# Changes to a nanobody designed against a Bacillaceae tRNA methyltransferase

The target, a tRNA methyltransferase from Bacillaceae (possibly a single domain of it): MNLIKSVINNKINNITADELMKYAQQYSISLTNNEAVNIAGVLKGKKYDVFNDSERSVIIREISKIAGVKTAKEVNRLFLNLTRFG

The starting nanobody, numbered sequentially along the chain: QVQLQESGGGLVQAGGSLRLSCATSTHLANLFAVAWFRQAPGKEREFVAVLHLFVDRTDYANSVKNRFTISRDNAKNTVYLQMNSLKPEDTAVYYCAAVPRVVGGRRPEDYDNWGQGTQVTVSS

The two are predicted to dock like this:
């Protein structure tokens, strides 16, 4: 469990714009390439823990500022599926 | 719940190859992990391989490393297990399992949904 959480966090904190576009397509999330570049820039070099509710909320707010509320909600749903449901 | 159906099992000579398929009733994007387990007669179900779909990471039991490869086809909602250099010790019923939440992936209790299993028999 903890190892895979660390892998997920590392992926998110080092994600590239190209990877973001790939995930957006895979998960049917609306995202432009320019928005992906900006989101990747906000996440680069951070140590966010997406399994921490407060830190995840910070990420979602940053995405909302860049790509809008609809996209942010779609990303939040993905994160919640990854972290809470089962 | 997610429905899983395995196929591709059969009888094969030692040294041979088989490819197992696990078809899911949902888009693979809805799943976090899909794994293969196997159970030989009189033994407990044991981990074979897992694909963590979100991070695209694979993990294998030591006994199958470098012989087995887990992969996926998103368009077909299918996960595969390519089994090469098969040994009589690989004889078992092979099960696929899936879960939509973050798990380590190596334990049977990590998984909510299981297929019916497909028999693989490796003759000497």
């Amino acid at each position: 469990m903890n190892l895979i959480k660390s892998v997920i966090n590392n992926k998110i904190n080092n994600i590239t714009a190209d990877e973001l576009m790939k995930y957006a397509q895979q998960y049917s999330i609306s995202l432009t390439n320019n928005e992906a570049v900006n989101i990747a820039g906000v996440l680069k070099g951070k140590k966010y823990d997406v399994f921490n509710d407060s830190e995840r909320s910070v990420i979602i707010r940053e995405i909302s500022k860049i790509a809008g509320v609809k996209t942010a909600k779609e990303v939040n749903r993905l994160f919640l599926n990854l972290t809470r449901f089962g | 719940q997610v429905q899983l159906q395995e196929s591709g099992g059969g009888l094969v000579q030692a040294g041979g190859s088989l490819r197992l398929s696990c078809a899911t009733s949902t888009h693979l994007a809805n799943l976090f992990a899909v794994a293969w387990f196997r159970q030989a007669p009189g033994k407990e179900r044991e981990f074979v391989a897992v694909l963590h779909l979100f991070v695209d990471r694979t993990d294998y039991a030591n006994s199958v490393k470098n012989r087995f490869t887990i992969s996926r086809d998103n368009a077909k909602n299918t996960v595969y297990l390519q089994m090469n250099s098969l040994k009589p010790e690989d004889t078992a019923v092979y099960y696929c399992a899936a879960v939509p939440r973050v798990v380590g992936g190596r334990r049977p209790e990590d998984y909510d949904n299981w297929g019916q299993g497909t028999q693989v028999t490796v003759s000497s």

All structures and outcomes below were predicted by computation, and none was measured in the laboratory.

1. R57Y, in CDR2, made a better predicted binder. Both the old arginine and the new tyrosine lay against Val7 on a target helix, and the binder's Val55 gained a contact with target Lys11. An aromatic ring probably suited the nonpolar valine better than a flexible, charged side chain did. This mutant became the baseline.

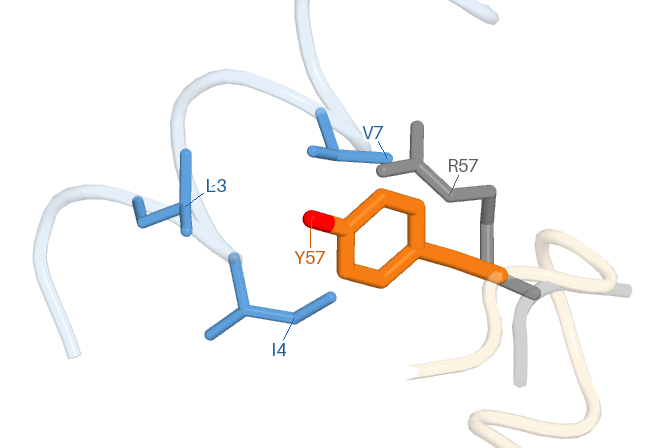
R57Y near Leu3, Ile4 and Val7, with the old side chain in gray, the new one in orange and target residues in blue. In every panel, a dashed line is a polar contact in that particular model; a bond that most other predictions lack is treated as absent in the text.

2. With F32R, in CDR1, predicted binding was much weaker. Phe32 had rested on target Leu82, whereas the arginine mutant could not be placed reliably on the target. Bringing a long, charged side chain against a leucine was a plausible cause. The baseline was kept.

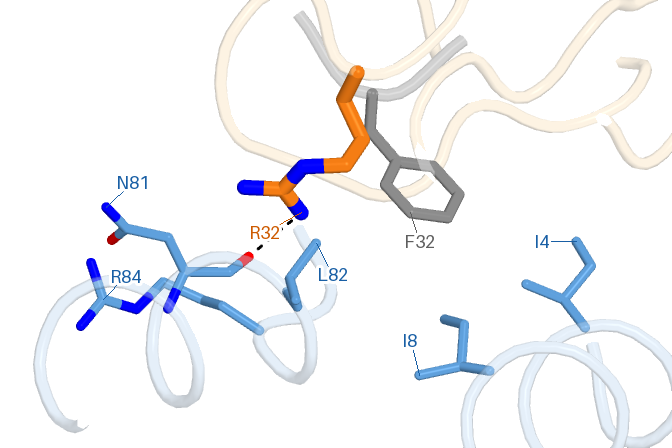
F32R with target Ile4, Ile8, Asn81, Leu82 and Arg84.

3. R101T, in CDR3, was predicted to be harmful and was dropped. Arg101 had reached Gly86, the last residue of the target sequence, and with threonine no dependable binding arrangement emerged. The short, branched side chain may have lacked the reach to follow the target's tail.

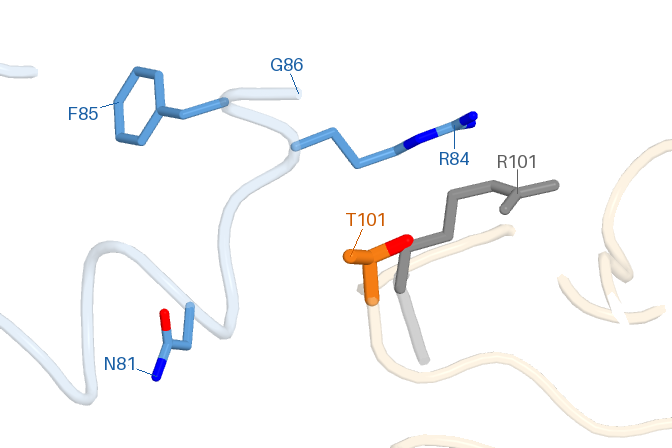
R101T beside target Asn81, Arg84, Phe85 and Gly86.

4. F32N ranked worse, so the baseline stood. Asn32 traded the phenylalanine's contact with target Leu82 for a hydrogen bond to the backbone of target Asn81. The nanobody also shifted, bringing its Tyr57 and Val103 onto target Ile4 and its Val102 onto target Arg84. These gains apparently did not make up for the missing ring.

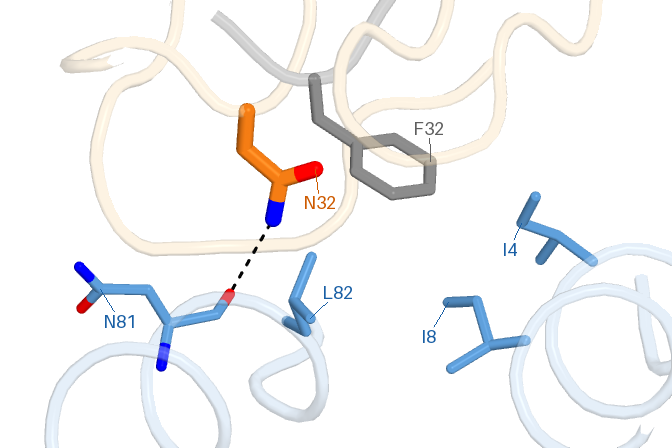
F32N among target Ile4, Ile8, Asn81 and Leu82.

5. F54V/V102Y gave a far poorer predicted binder, with no trustworthy placement, and was discarded. In CDR2, Phe54 had nestled among target Ile12, Tyr23, Tyr27, Leu78 and Leu82, with a backbone hydrogen bond to Tyr23. In CDR3, Val102 had fitted against target Ile4, Ile8 and Leu82. Valine might have underfilled the first site and tyrosine crowded the second, but the two effects could not be separated.

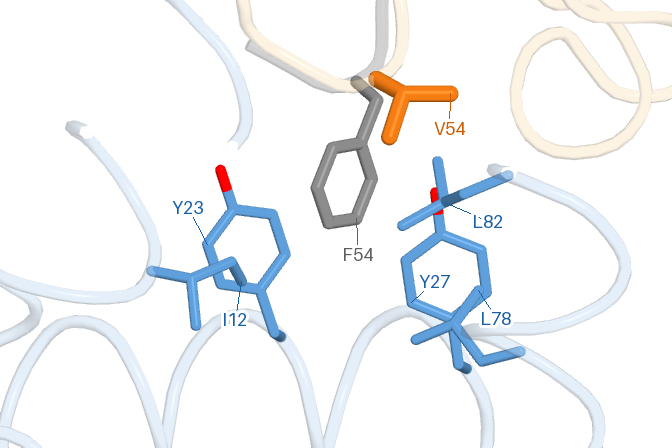
F54V laid onto the earlier design's pose, with target Ile12, Tyr23, Tyr27, Leu78 and Leu82.

6. F32Y/R101V was expected to hurt badly and was not kept. Phe32 had touched target Leu82 and Arg101 target Gly86, but the mutant's position on the target was uncertain. Either the added hydroxyl at 32 or the shorter side chain at 101 could have been responsible, the latter echoing R101T.

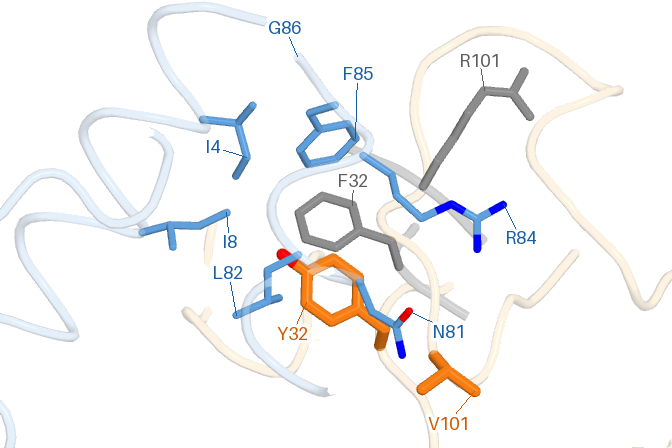
F32Y/R101V with target Asn81, Leu82, Arg84, Phe85 and Gly86.

7. Predicted binding was also far weaker for F32L/P100Y, which was set aside. Phe32 had leaned on target Leu82, while Pro100 in CDR3 only grazed target Arg84. No convincing complex was obtained. Leucine kept position 32 nonpolar but altered its shape, and losing a rigid proline may have loosened CDR3, so neither change could be singled out.

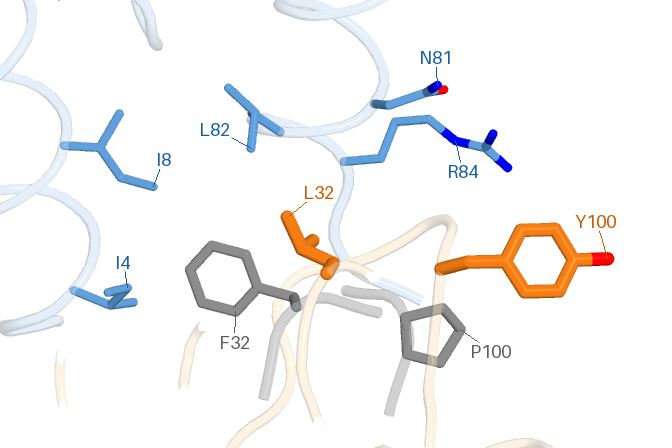
F32L/P100Y with target Ile4, Ile8, Asn81, Leu82 and Arg84.

8. A29T/F32N, both in CDR1, ranked better and became the baseline, with Tyr57 retained. Ala29 had touched only target Tyr27, and the larger threonine reached Gln26 as well. Asn32 again exchanged packing on target Leu82 for a hydrogen bond to the Asn81 backbone. Since F32N alone had ranked worse, Thr29 made the difference in this setting, perhaps by steadying the loop against the target helix. A29T was never tried alone, so whether it needed Asn32 remained open.

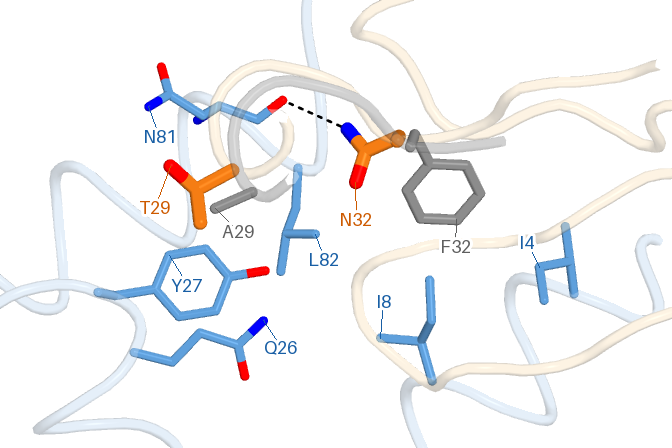
A29T/F32N with target Gln26, Tyr27, Asn81 and Leu82.

9. T29Q/V103I was predicted to be very harmful and was rejected. Gln29 kept the contacts with target Gln26 and Tyr27 and added a hydrogen bond to the Gln26 backbone. In CDR3, Val103 had only brushed target Ile4, whereas Ile103 met Ile4, Phe51, Leu82 and Phe85 and formed a backbone-to-backbone hydrogen bond with Arg84. However, the nanobody moved: its Val102 left target Ile4 and Ile8 for Arg84 and Gly86, and its Arg101 lost target Phe85. Both new residues looked well engaged, but seemingly at the cost of a better overall fit.

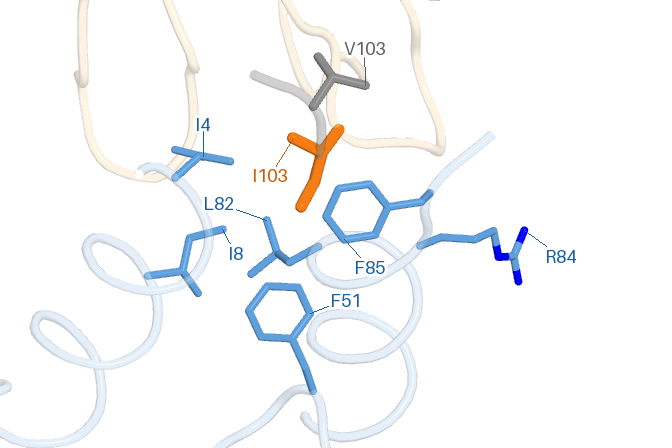
V103I among target Ile4, Ile8, Phe51, Leu82, Arg84 and Phe85.

10. R101S made a poorer predicted binder and was not adopted. Arg101 had lain along target Arg84 and Phe85, while serine only skimmed Leu80, Asn81 and Arg84. The binder's Val102 again slid from target Ile4 and Ile8 toward Arg84 and Gly86, and its Val103 met target Thr83. As with threonine, the result suggested that a long side chain at 101 helped hold CDR3 in place.

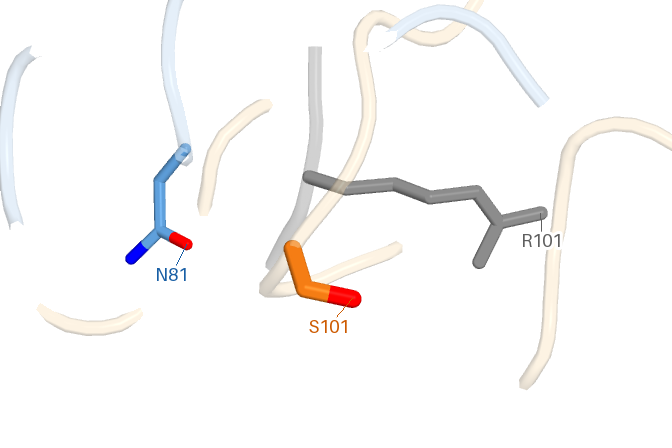
R101S near target Asn81, with the old binder laid onto the new pose.

11. Predicted binding was stronger with G104D, in CDR3, and the change joined the baseline. Gly104 had made no consistent contact, and aspartate only lightly touched target Met1, so the contacts explained little. Replacing a flexible glycine may have steadied the loop, or the negative charge may have suited the target's nearby amino terminus.

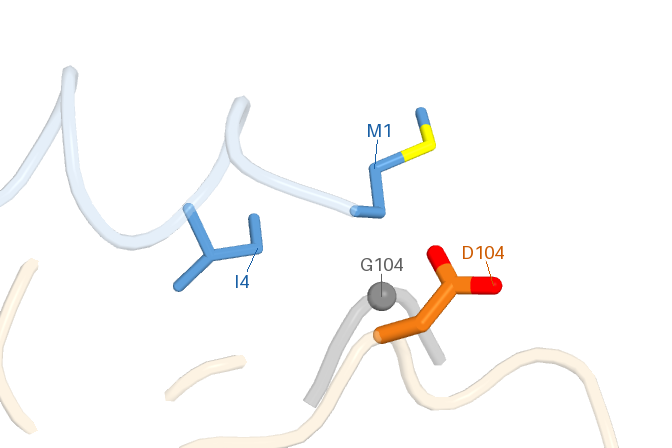
G104D near target Met1 and Ile4.

12. Y57D was expected to hurt, and tyrosine stayed. In this baseline Tyr57 covered target Ile4 and Val7, but aspartate scarcely reached Ile4. The binder's Val102 also lost target Phe85. A short, charged side chain was probably a poor cover for this nonpolar helix face, consistent with tyrosine's earlier advantage over arginine.

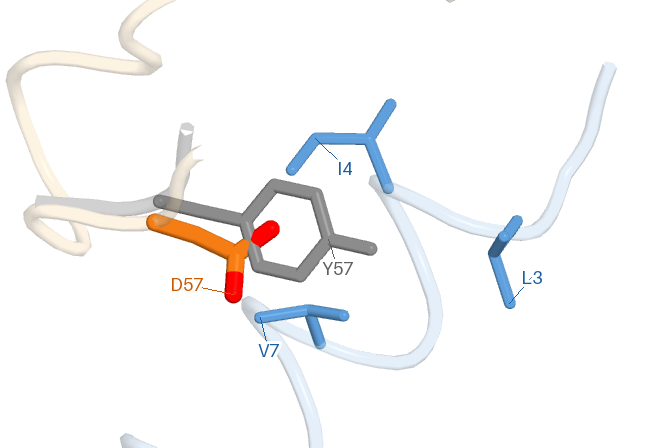
Y57D beside target Leu3, Ile4 and Val7.

13. L53I, in CDR2, was predicted to be harmless but brought no gain, so Leu53 remained. Both isomers made only glancing contact with target Tyr27, which may explain the tolerance. The binder's Tyr57 lost target Val7 and its Val102 lost target Phe85, a reminder that individual contacts could vanish with little effect on the ranking.

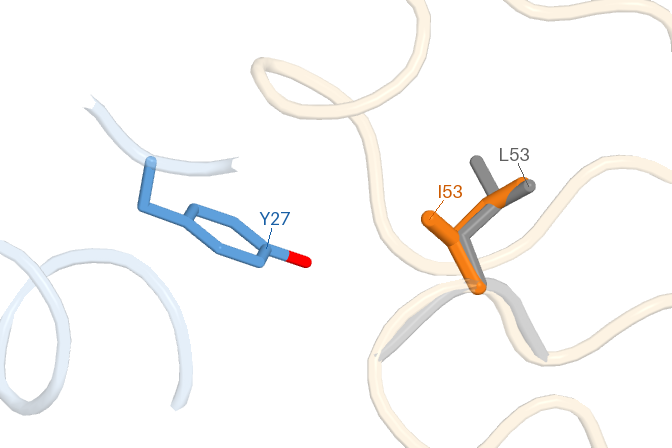
L53I next to target Tyr27.

14. H52Y/Y57F, both in CDR2, ranked worse and was dropped. Tyr52 touched target Ile4 just as histidine had, while Phe57 kept target Val7 but lost Ile4. The larger ring at 52 may have crowded its neighbour, or the hydroxyl at 57 may have mattered. Neither change was examined separately.

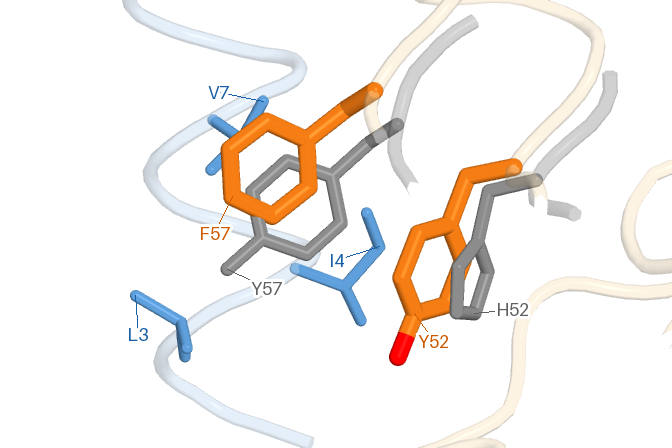
H52Y/Y57F with target Leu3, Ile4 and Val7.

15. F54Y made predicted binding much weaker, and phenylalanine was retained. Tyr54 still met target Tyr27, Leu78 and Leu82 and added Asn81, but it lost Ile8, Ile12 and Tyr23, along with the backbone hydrogen bond to Tyr23. The binder's Thr29, Asn32 and Val55 lost target Gln26, Leu82 and Val7, respectively. A new salt bridge from binder Asp56 to target Lys22 did not compensate, nor did new contacts from binder Val102 to target Thr83 and Arg84. The hydrophobic pocket probably had neither room nor a polar partner for the hydroxyl.

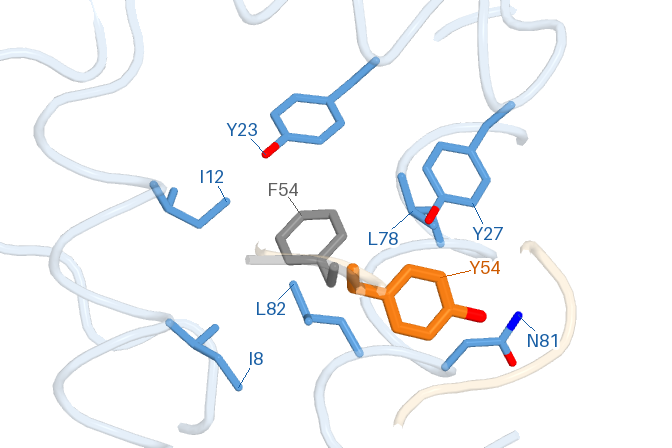
F54Y among target Ile8, Ile12, Tyr23, Tyr27, Leu78, Asn81 and Leu82.

16. P100S/D104G was a far poorer predicted binder and was discarded. Ser100, like proline, hardly touched target Asn81, and Gly104 gave up the faint contact with target Met1. Elsewhere, binder Val102 left target Ile4 and Ile8 for Arg84, which binder Arg101 lost. The binder's Val103 gained target Ile4, and its Asn32 bonded to the target's Asn81 backbone. Reversing the helpful G104D likely contributed, and both changes could have made CDR3 more flexible.

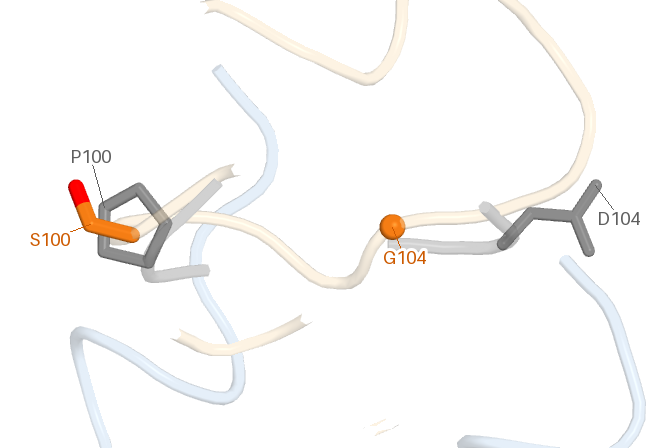
P100S/D104G with the old binder laid onto the new pose and no target residue close enough to be drawn.

17. L53M/V102M ranked worse, leaving the baseline unchanged. Met53 lost leucine's marginal contact with target Tyr27. Val102 had sat among target Ile4, Ile8, Phe51, Leu82 and Phe85, bonded backbone to backbone with Leu82. Methionine gave up Ile8 and Leu82, reached Met1 and Lys5, and moved the hydrogen bond to Arg84. Binder Tyr57 gained target Leu3, but binder Asn32 and Arg101 lost target Leu82 and Arg84, respectively. The rearrangement pointed toward position 102, though this pair alone could not establish that.

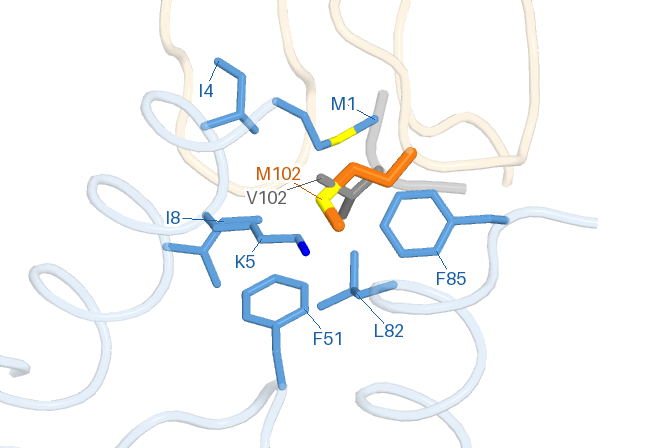
V102M with target Met1, Ile4, Lys5, Ile8, Phe51, Leu82 and Phe85.

18. V102M by itself was also predicted to be harmful and was not kept. Methionine touched target Met1, Ile4, Lys5 and Phe51, losing Ile8, Leu82, Phe85 and the backbone hydrogen bond. The binder's Asn32 and Arg101 lost the same partners as in the previous mutant, so L53M was not needed for that disruption. Compact valine probably let the two backbones approach in a way that the longer side chain did not.

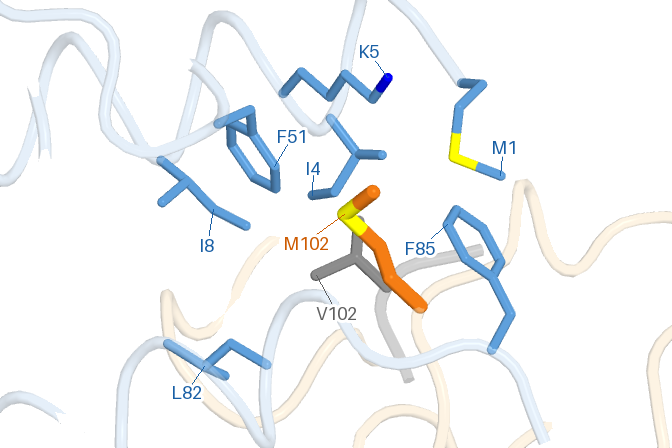
V102M alone among target Met1, Ile4, Lys5, Ile8, Phe51, Leu82 and Phe85.

19. T29A/Y57R, which restored two starting residues, ranked far worse and was rejected. Ala29 kept target Tyr27 but lost Gln26, and Arg57 kept target Val7 but lost Ile4. Binder Asn32 also lost target Leu82, and binder Val102 lost target Phe85. The outcome agreed with the earlier gains at 29 and 57, without showing how much each contributed.

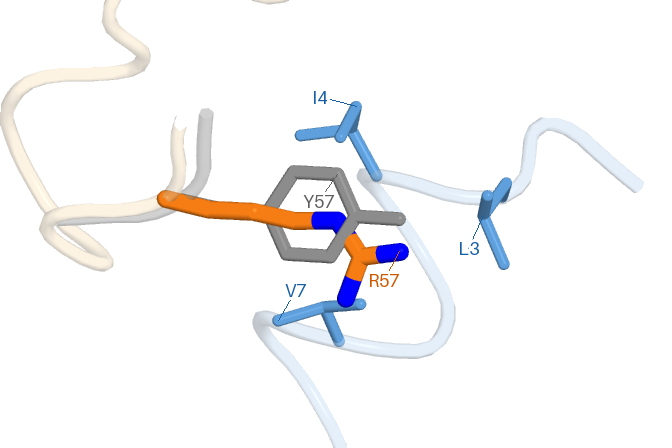
Y57R beside target Leu3, Ile4 and Val7.

The best design was mutant 11, carrying A29T/F32N/R57Y/G104D. It ranked far better than the start, although confidence in its predicted interface was only moderate.

Its sequence: QVQLQESGGGLVQAGGSLRLSCATSTHLTNLNAVAWFRQAPGKEREFVAVLHLFVDYTDYANSVKNRFTISRDNAKNTVYLQMNSLKPEDTAVYYCAAVPRVVDGRRPEDYDNWGQGTQVTVSS

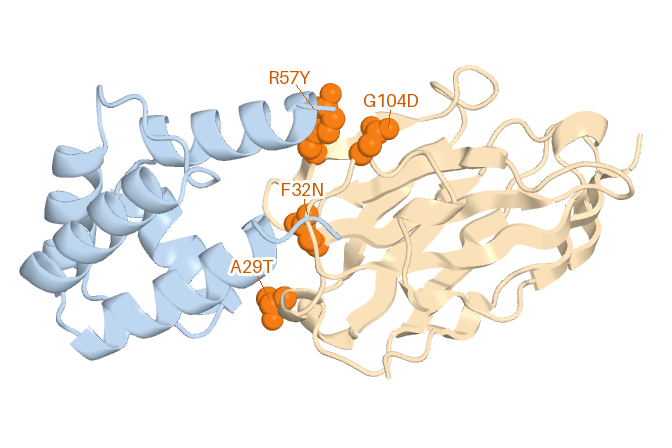
The whole final complex, with the target in pale blue, the binder in pale orange and the side chains that differ from the start as orange spheres.

The predictions favored a binder that fitted a largely hydrophobic surface through two anchors. One was Phe54, a ring without a hydroxyl, set among target Ile8, Ile12, Tyr23, Tyr27, Leu78 and Leu82. The other was a compact valine at 102, against target Ile4, Ile8, Phe51, Leu82 and Phe85, with its backbone bonded to that of Leu82.

Around these anchors, the predictions preferred tyrosine to a charged residue at binder position 57, where it joined His52 and Val55 along the target helix bearing Ile4, Val7 and Ile8. They favored a long arginine at 101 against the target's tail, and threonine at 29 against target Gln26 and Tyr27. Asn32, which rested on target Leu82 in the final model, was supported only together with Thr29. Aspartate was preferred to glycine at 104 despite little contact, and both mutants that replaced Pro100 fared poorly, though each carried a second change.

The models argued against tyrosine at 54, methionine at 102, arginine at 32 and short side chains at 101. They also disfavored mutants in which Val102 moved off target Ile4 and Ile8, even when new contacts or hydrogen bonds appeared elsewhere.